The binder covers a surface of Gp35, a protein from unclassified Caudoviricetes, that joins the loop-rich N-terminal stretch to helices and loops in the C-terminal part of the chain. It is a nanobody, numbered here sequentially along its chain and not by an antibody scheme. All structures and binding effects below are computed, not measured in a laboratory.

Target sequence: MPRKSEGAGSKLPPFFDRQKFLHQTRNMTQMEVAEVIGKSQSYISYIKSGKVEILTNDVTPLINQGFGRAEDYINEKYL

Starting nanobody: QVQLVESGGGLVQPGGSLRLSCAASGFLSSSLINSWVRQAPGEGFEWVSSISRRGNTYDGDSAKGRFTTSRDDAKNTLYLQMSNLQPEDTGVYYCATLRLPGILTLRWSWGQGTQVTVSS

Modelled complex:
Amino acid sequence: MPRKSEGAGSKLPPFFDRQKFLHQTRNMTQMEVAEVIGKSQSYISYIKSGKVEILTNDVTPLINQGFGRAEDYINEKYL
Amino acid sequence: QVQLVESGGGLVQPGGSLRLSCAASGFLSSSLINSWVRQAPGEGFEWVSSISRRGNTYDGDSAKGRFTTSRDDAKNTLYLQMSNLQPEDTGVYYCATLRLPGILTLRWSWGQGTQVTVSS
């Protein structure tokens, strides 16, 4: 099984859309988003500024807690 | 969990063609994104192409003009038609699917890969 290559330095396209992510989390504090996805607040700041790509593991916990559906996070060009 | 099995790889001369297949144990039409990804020796993964649930295709720079991704829902199979192959296309080709198995889990699934070697 190949290693997953989703993340920084990956050549996979950015399937997830930053603006959609921000929209789906708009009623949450940065601390709340970080707690839900299991990351630091600085990681959330990097998402907001575009310094990191949004990964599957960032989105799945939000979907699991009812913050949108998978399609609500995916860049429209890939739908 | 879906299982993915790639096939169709082999040795081909420069300028040649191959058709890769990816047989799935689950419905590919329920996947959000179905992708072909390759890895050259000693390199990281490189995205080749994707097909969306609606059937729209998206190609990486290495594939444009030469490779075509398609999906046969009746056979539950993803295809990569490769033409005008060159030595730099050598590598292991994987299919990968982004799925929502049930409402609660968004997950990439990967096949084991099929070797493509382009050499004289």

At the outset, the nanobody's CDR3 loop lies against the target's helices, CDR1 meets target Phe15 and Ile74, and CDR2 reaches the C-terminal tail. The framework rests on the N-terminal stretch. Every replacement is in the binder, and each mutant is built on and compared with the running best, initially the starting design.

## Mutant 1: three loops

What does Ser35→Ala/Ser52→Arg/Leu104→Asn do? Ser35 grazes target Phe15, and Ser52 grazes Tyr78 and Leu79. Leu104 rests on target Asn64 and hydrogen-bonds to it through its backbone.

Result: The mutant is predicted to weaken binding and has no reliable placement on the target. Arginine may crowd the target's tail, but the three effects cannot be separated.

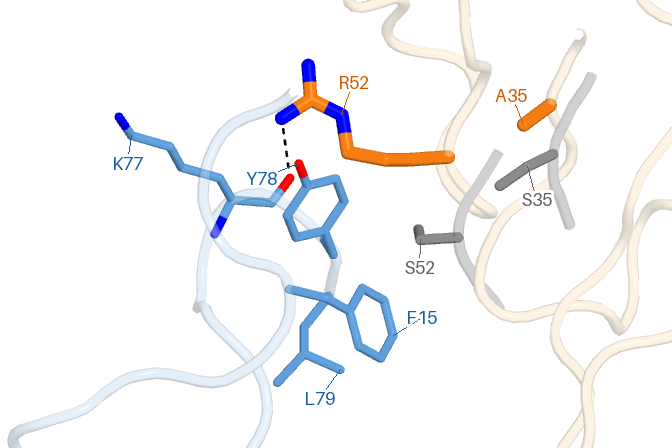
Ser52→Arg and Ser35→Ala near target Phe15, Lys77, Tyr78 and Leu79, with old side chains gray, new ones orange and target residues blue. Dashes in these pictures mark polar contacts in a single prediction; the description keeps to bonds found in a majority of the models.

## Mutant 2: hydrophobic exchanges

How does Ile33→Leu/Leu104→Phe fare? Ile33 in CDR1 sits against target Phe15, and Leu104 in CDR3 against Asn64.

Result: This pair is expected to hurt. No dependable complex emerges. Both positions stay hydrophobic, so altered shape is a possible cause.

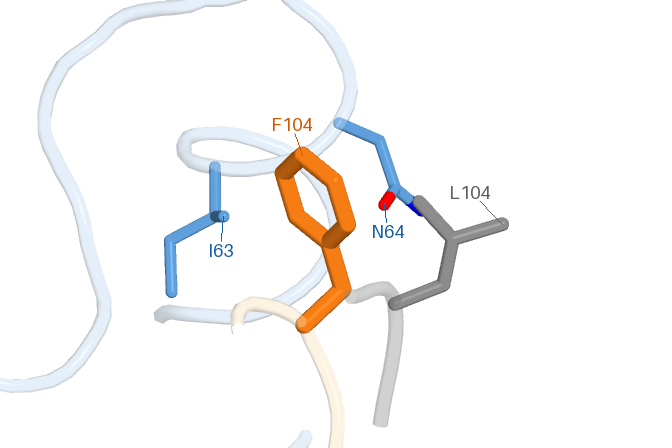
Leu104→Phe beside target Ile63 and Asn64.

## Mutant 3: the CDR3 proline

What follows from Pro101→Ile, at a position with no lasting target contact?

Result: The replacement is predicted to be beneficial and enters the running best. Ile101 makes no lasting contact either. Elsewhere, binder Leu100 gains target Ala70, the Phe45 backbone hydrogen-bonds to target Ser10, and Arg54 bonds to the target's Leu79 backbone, while Leu106 leaves target Thr56. Removing proline's backbone constraint may let the loop settle differently.

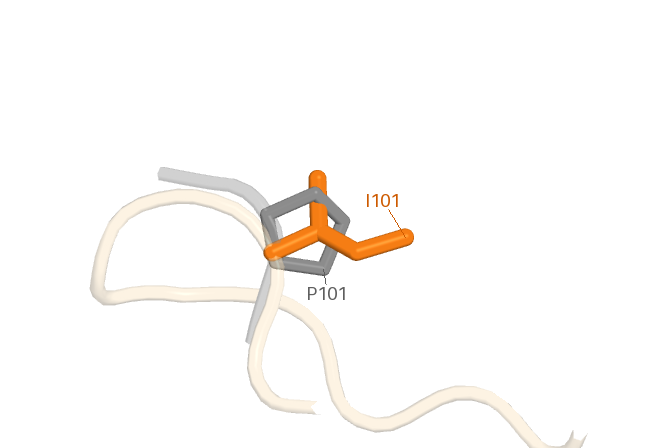
Pro101→Ile, with no target residue near enough to draw.

## Mutant 4: positions 104 and 108

What is the effect of Leu104→Asn/Trp108→Leu? Leu104 now only brushes target Thr60, Ile63 and Asn64. Trp108, also in CDR3, hydrogen-bonds to target Glu6 and Thr56 and lies against Glu6 and Phe15.

Result: These replacements are predicted to diminish binding. Asn104 meets target Ile63, and Leu108 keeps only the packing on Glu6. Binder Phe45 also loses its bonds to target Ser10. Leucine has neither the broad ring nor the NH donor of tryptophan, which may explain part of the loss.

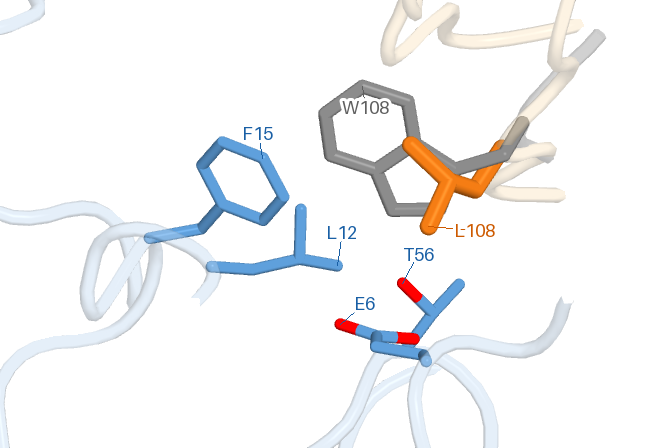
Trp108→Leu among target Glu6, Leu12, Phe15 and Thr56.

## Mutant 5: positions 103 and 106

How does the interface respond to Ile103→Gly/Leu106→Ile in CDR3? Ile103 skims target Ile63. Leu106 nestles among target Phe16, Val59, Ile63 and Ala70, with a backbone hydrogen bond to Thr60.

Result: The pair is predicted to strengthen binding, and both are carried forward. Gly103 has no steady contact. Ile106 touches target Phe16, Thr56, Thr60 and Ile63 without the backbone bond, and binder Ser52 gains a hydrogen bond to the target's Leu79 backbone. Glycine may ease the loop's turn, though neither replacement is tested alone.

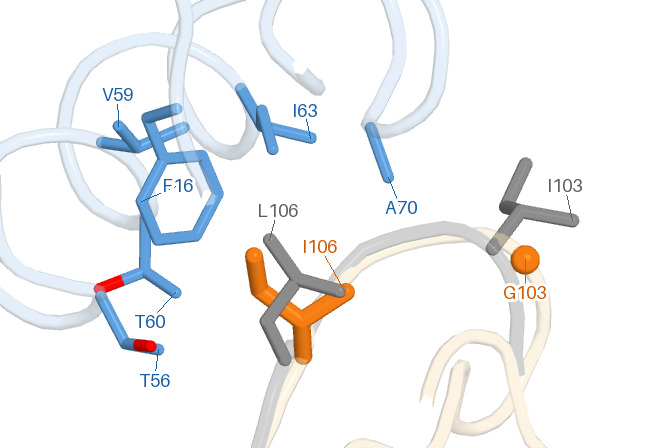
Leu106→Ile and Ile103→Gly with target Phe16, Thr56, Val59, Thr60, Ile63 and Ala70.

## Mutant 6: positions 105 and 108

What comes of Thr105→Leu/Trp108→Arg? Thr105 lightly touches target Thr60 and Asn64, while Trp108 bridges Glu6 and Thr56 and covers Phe15.

Result: The mutant is predicted to be strongly deleterious, and its position on the target is uncertain. Arginine could in principle pair with target Glu6, but probably substitutes poorly for a rigid ring against Phe15. Leu105 may also contribute.

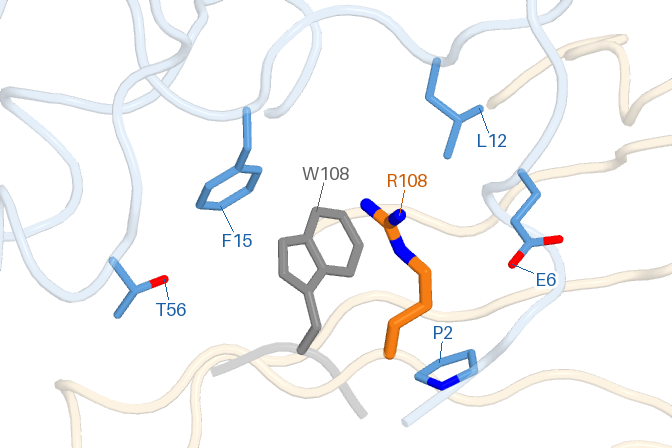
Trp108→Arg near target Glu6, Leu12, Phe15 and Thr56.

## Mutant 7: two CDR2 serines and position 104

Where does Ser50→Lys/Ser52→Leu/Leu104→Phe lead? Ser50 grazes target Phe15 and Tyr78, and Leu104 grazes Ile63 and Asn64. Ser52 contacts target Tyr78 and Leu79 and bonds to the Leu79 backbone.

Result: The combination is expected to hurt greatly. The nanobody shifts, putting Lys50 on target Leu12, Leu52 on Lys77 and Tyr78, and Phe104 on Arg69. Leucine cannot supply serine's side-chain hydrogen bond, and the added bulk may displace the binder.

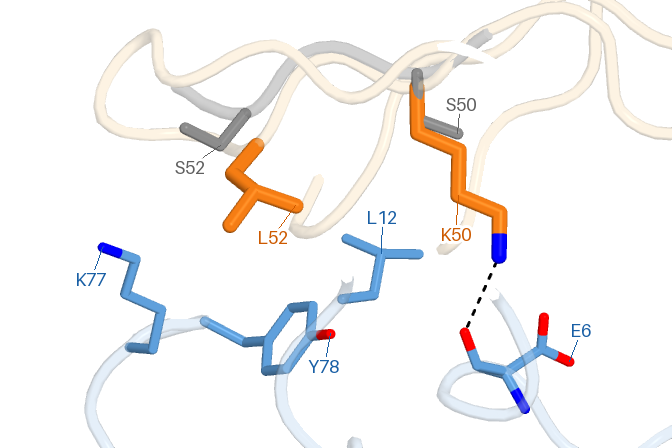
Ser52→Leu and Ser50→Lys near target Glu6, Leu12, Lys77 and Tyr78, with the old binder laid onto the new pose.

## Mutant 8: positions 32, 104 and 106

What happens with Leu32→Val/Leu104→Asp/Ile106→Asn? Leu32 in CDR1 leans on target Ile74, Leu104 brushes Ile63 and Asn64, and Ile106 sits among Phe16, Thr56, Thr60 and Ile63.

Result: Binding is predicted to weaken sharply, with no convincing docked arrangement. Polar side chains probably suit this largely hydrophobic patch poorly, and valine may fall short of target Ile74.

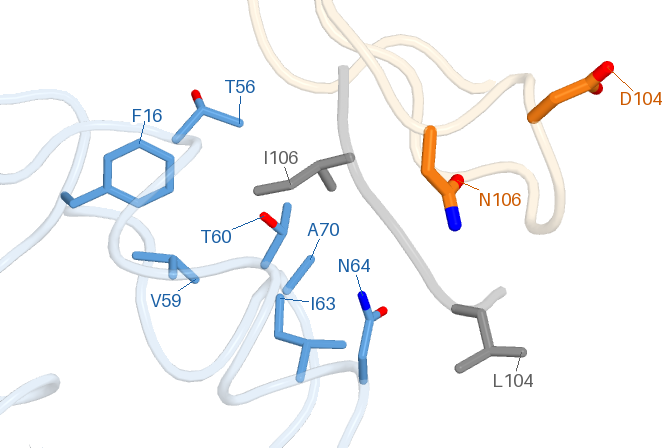
Ile106→Asn and Leu104→Asp near target Phe16, Thr60, Ile63 and Asn64, with the mutant laid onto the earlier design's pose.

## Mutant 9: the base of CDR3

What does Leu98→Val change? Leu98 makes only glancing contact with target Phe16 and Thr56.

Result: This single replacement is predicted to diminish binding greatly, leaving no trustworthy pose. Such light contacts do not explain the loss. Leucine may support the shape of CDR3 in a way that shorter, β-branched valine cannot.

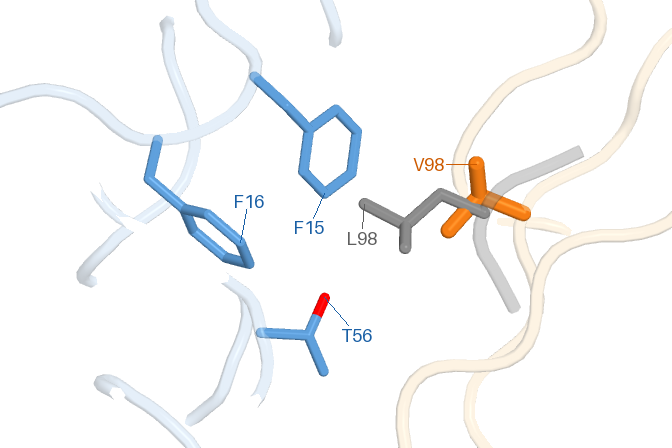
Leu98→Val beside target Phe15, Phe16 and Thr56.

## Mutant 10: positions 106 and 108

How does Ile106→Leu/Trp108→Phe compare? Ile106 occupies the patch around target Phe16 and Ile63, and Trp108 bonds to Glu6 and Thr56.

Result: The pair is predicted to be highly deleterious, and the binder finds no reliable placement. Leu106 was accommodated in earlier designs, so suspicion falls on Phe108, which is aromatic but has no side-chain hydrogen-bond donor.

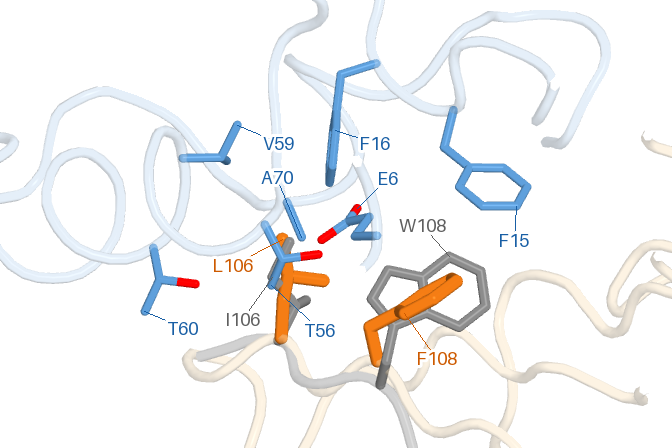
Ile106→Leu and Trp108→Phe with target Glu6, Phe15, Phe16, Thr56 and Thr60.

## Mutant 11: glycine at 106

What about Ile106→Gly alone, where isoleucine touches target Phe16, Thr56, Thr60 and Ile63?

Result: It is expected to hurt badly, and no well-defined complex forms in the model. Removing the side chain probably leaves the hydrophobic patch unfilled and loosens the loop.

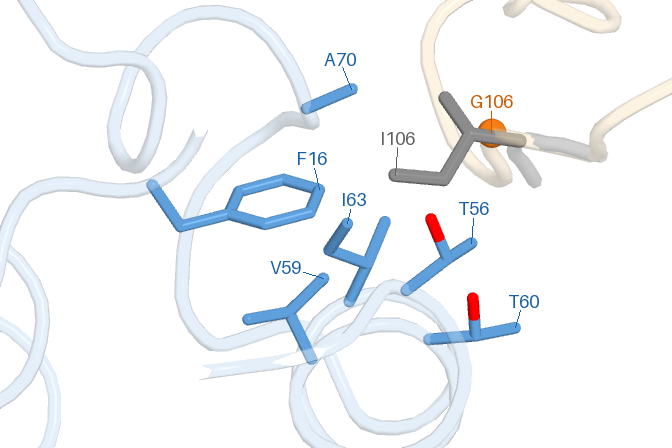
Ile106→Gly facing target Phe16, Thr56, Val59, Thr60, Ile63 and Ala70.

## Mutant 12: positions 52 and 98

What does Ser52→Asp/Leu98→Phe bring? Ser52 bonds to the target's Leu79 backbone and touches Tyr78, while Leu98 skims Phe16 and Thr56.

Result: The mutant is predicted to weaken binding substantially. Phe98 reaches target Phe15 and Phe16, but the pose moves, Asp52 only grazes Lys77, and binder Phe45 loses its backbone pairing with target Ser10. Aspartate lacks serine's hydroxyl donor, and the ring may be too large for position 98.

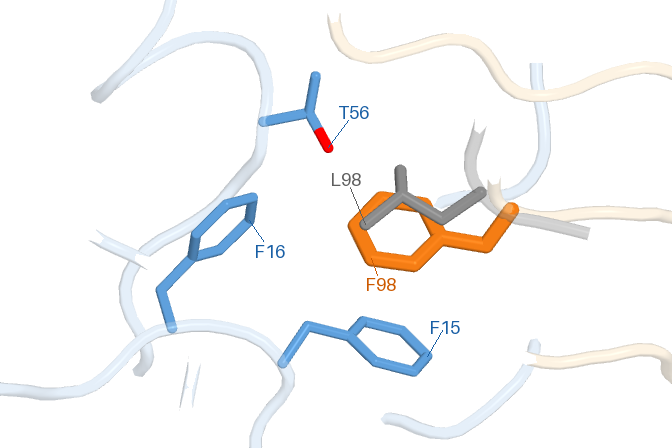
Leu98→Phe beside target Phe15, Phe16 and Thr56.

## Mutant 13: positions 32, 106 and 108

How does Leu32→Phe/Ile106→Leu/Trp108→Tyr perform? Leu32 touches target Ile74, Ile106 lies by Phe16 and Ile63, and Trp108 links Glu6 with Thr56.

Result: The trio is predicted to be strongly deleterious. Phe32 spreads over target Ala70, Glu71, Ile74 and Leu79, and Leu106 regains the backbone bond to Thr60. Tyr108 touches target Leu12, Phe15 and Thr56 but makes neither of tryptophan's hydrogen bonds, and binder Phe45 lets go of target Ser10. Those losses may outweigh the added packing.

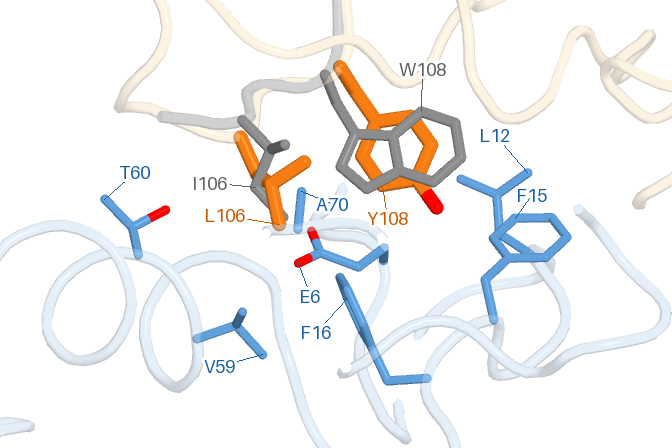
Ile106→Leu and Trp108→Tyr with target Glu6, Leu12, Phe15, Phe16 and Thr60.

## Mutant 14: positions 32, 99 and 106

And Leu32→Phe/Arg99→His/Ile106→Leu? Leu32 and Ile106 start from the same contacts, and Arg99 in CDR3 has no steady partner on the target.

Result: This set is predicted to boost binding, and all three join the running best. Phe32 covers target Ala70, Glu71 and Ile74. Leu106 touches target Phe16, Thr56, Ile63 and Ala70 and bonds to Thr60, while binder Leu100 and Thr105 settle on target Ala70 and Thr60, respectively. Fuller coverage of the helices may help. The contrast with mutant 13 points to the value of keeping Trp108, although His99, which has no lasting contact, also differs.

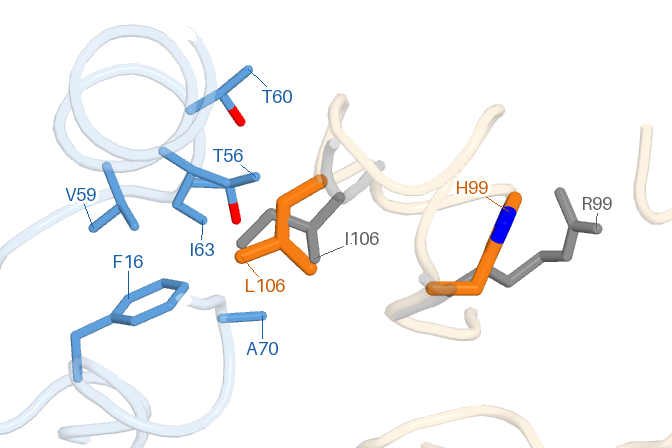
Ile106→Leu and Arg99→His, with target Phe16, Thr56, Thr60, Ile63 and Ala70.

## Mutant 15: methionine at 106

What does Leu106→Met do? Leu106 contacts target Phe16, Thr56, Ile63 and Ala70, and its backbone bonds to Thr60.

Result: The replacement is predicted to diminish binding. Met106 keeps the bond, Phe16 and Ala70, but trades target Thr56 and Ile63 for Val59. A flexible, unbranched chain seems to fill this site less well than leucine.

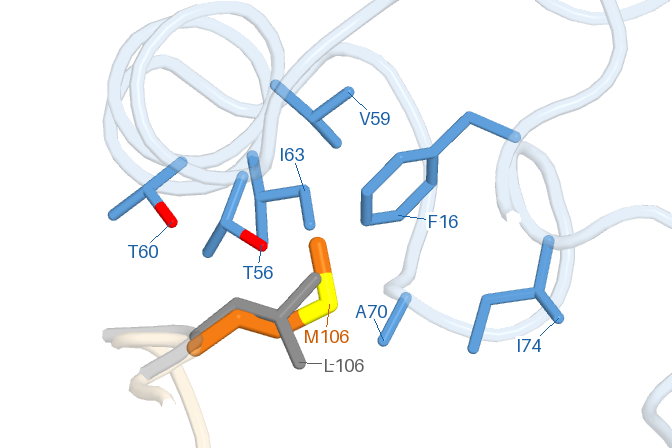
Leu106→Met among target Phe16, Thr56, Val59, Thr60, Ile63 and Ala70.

## Mutant 16: positions 32, 103 and 107

What follows from Phe32→Leu/Gly103→Ile/Arg107→Glu? Phe32 spans target Ala70, Glu71 and Ile74, Gly103 has no steady contact, and Arg107 grazes Thr56.

Result: The mutant is expected to hurt considerably. Leu32 retains only target Ile74, while Ile103 and Glu107 merely brush Ile63 and Thr56, respectively. Binder Gly111 loses a backbone bond to target Lys4. Reduced coverage, a stiffer loop and the charge reversal could each contribute.

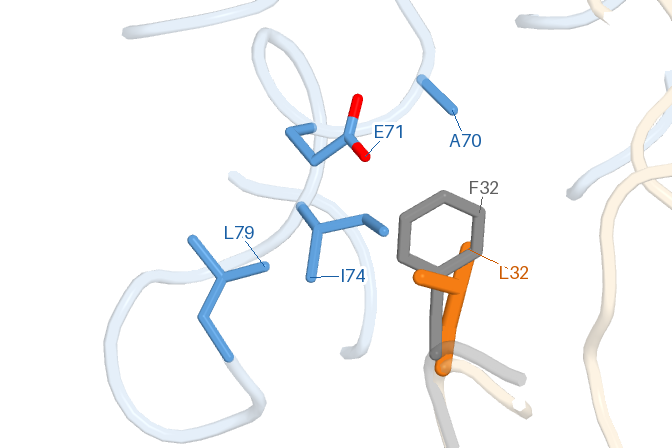
Phe32→Leu beside target Ala70, Glu71, Ile74 and Leu79.

## What the predictions favor

The best design overall is mutant 14, which differs from the start by Leu32→Phe/Arg99→His/Pro101→Ile/Ile103→Gly. It is predicted to bind far better than the starting nanobody, with moderate confidence in the modelled interface.

Final nanobody: QVQLVESGGGLVQPGGSLRLSCAASGFLSSSFINSWVRQAPGEGFEWVSSISRRGNTYDGDSAKGRFTTSRDDAKNTLYLQMSNLQPEDTGVYYCATLHLIGGLTLRWSWGQGTQVTVSS

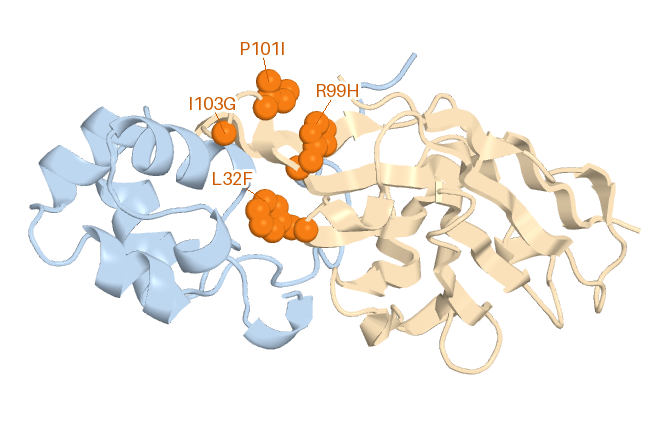
The final complex, with the target pale blue, the binder pale orange and side chains that differ from the start as orange spheres.

The predictions favor a branched hydrophobic side chain, leucine or isoleucine, at binder position 106 against target Phe16 and Ile63. They favor tryptophan at 108, covering target Phe15 and bonding to Glu6 and Thr56; every mutant lacking it is predicted to lose ground, though all carry other replacements. The best design also has phenylalanine at 32 over target Ala70, Glu71 and Ile74, and a small hydrogen-bond donor, serine, at 52 beside the target's tail. Binder Tyr58 holds that tail too, and framework Phe45, Trp47 and Trp110 cover the N-terminal stretch, but these go untested.

Residues with little contact also count: the predictions favor leucine at 98 and isoleucine over proline at 101. The clearest things to avoid are valine at 98 and glycine or methionine at 106. Evidence from combined replacements also argues against a polar side chain at 106, bulk or charge at 52, and giving up Leu104.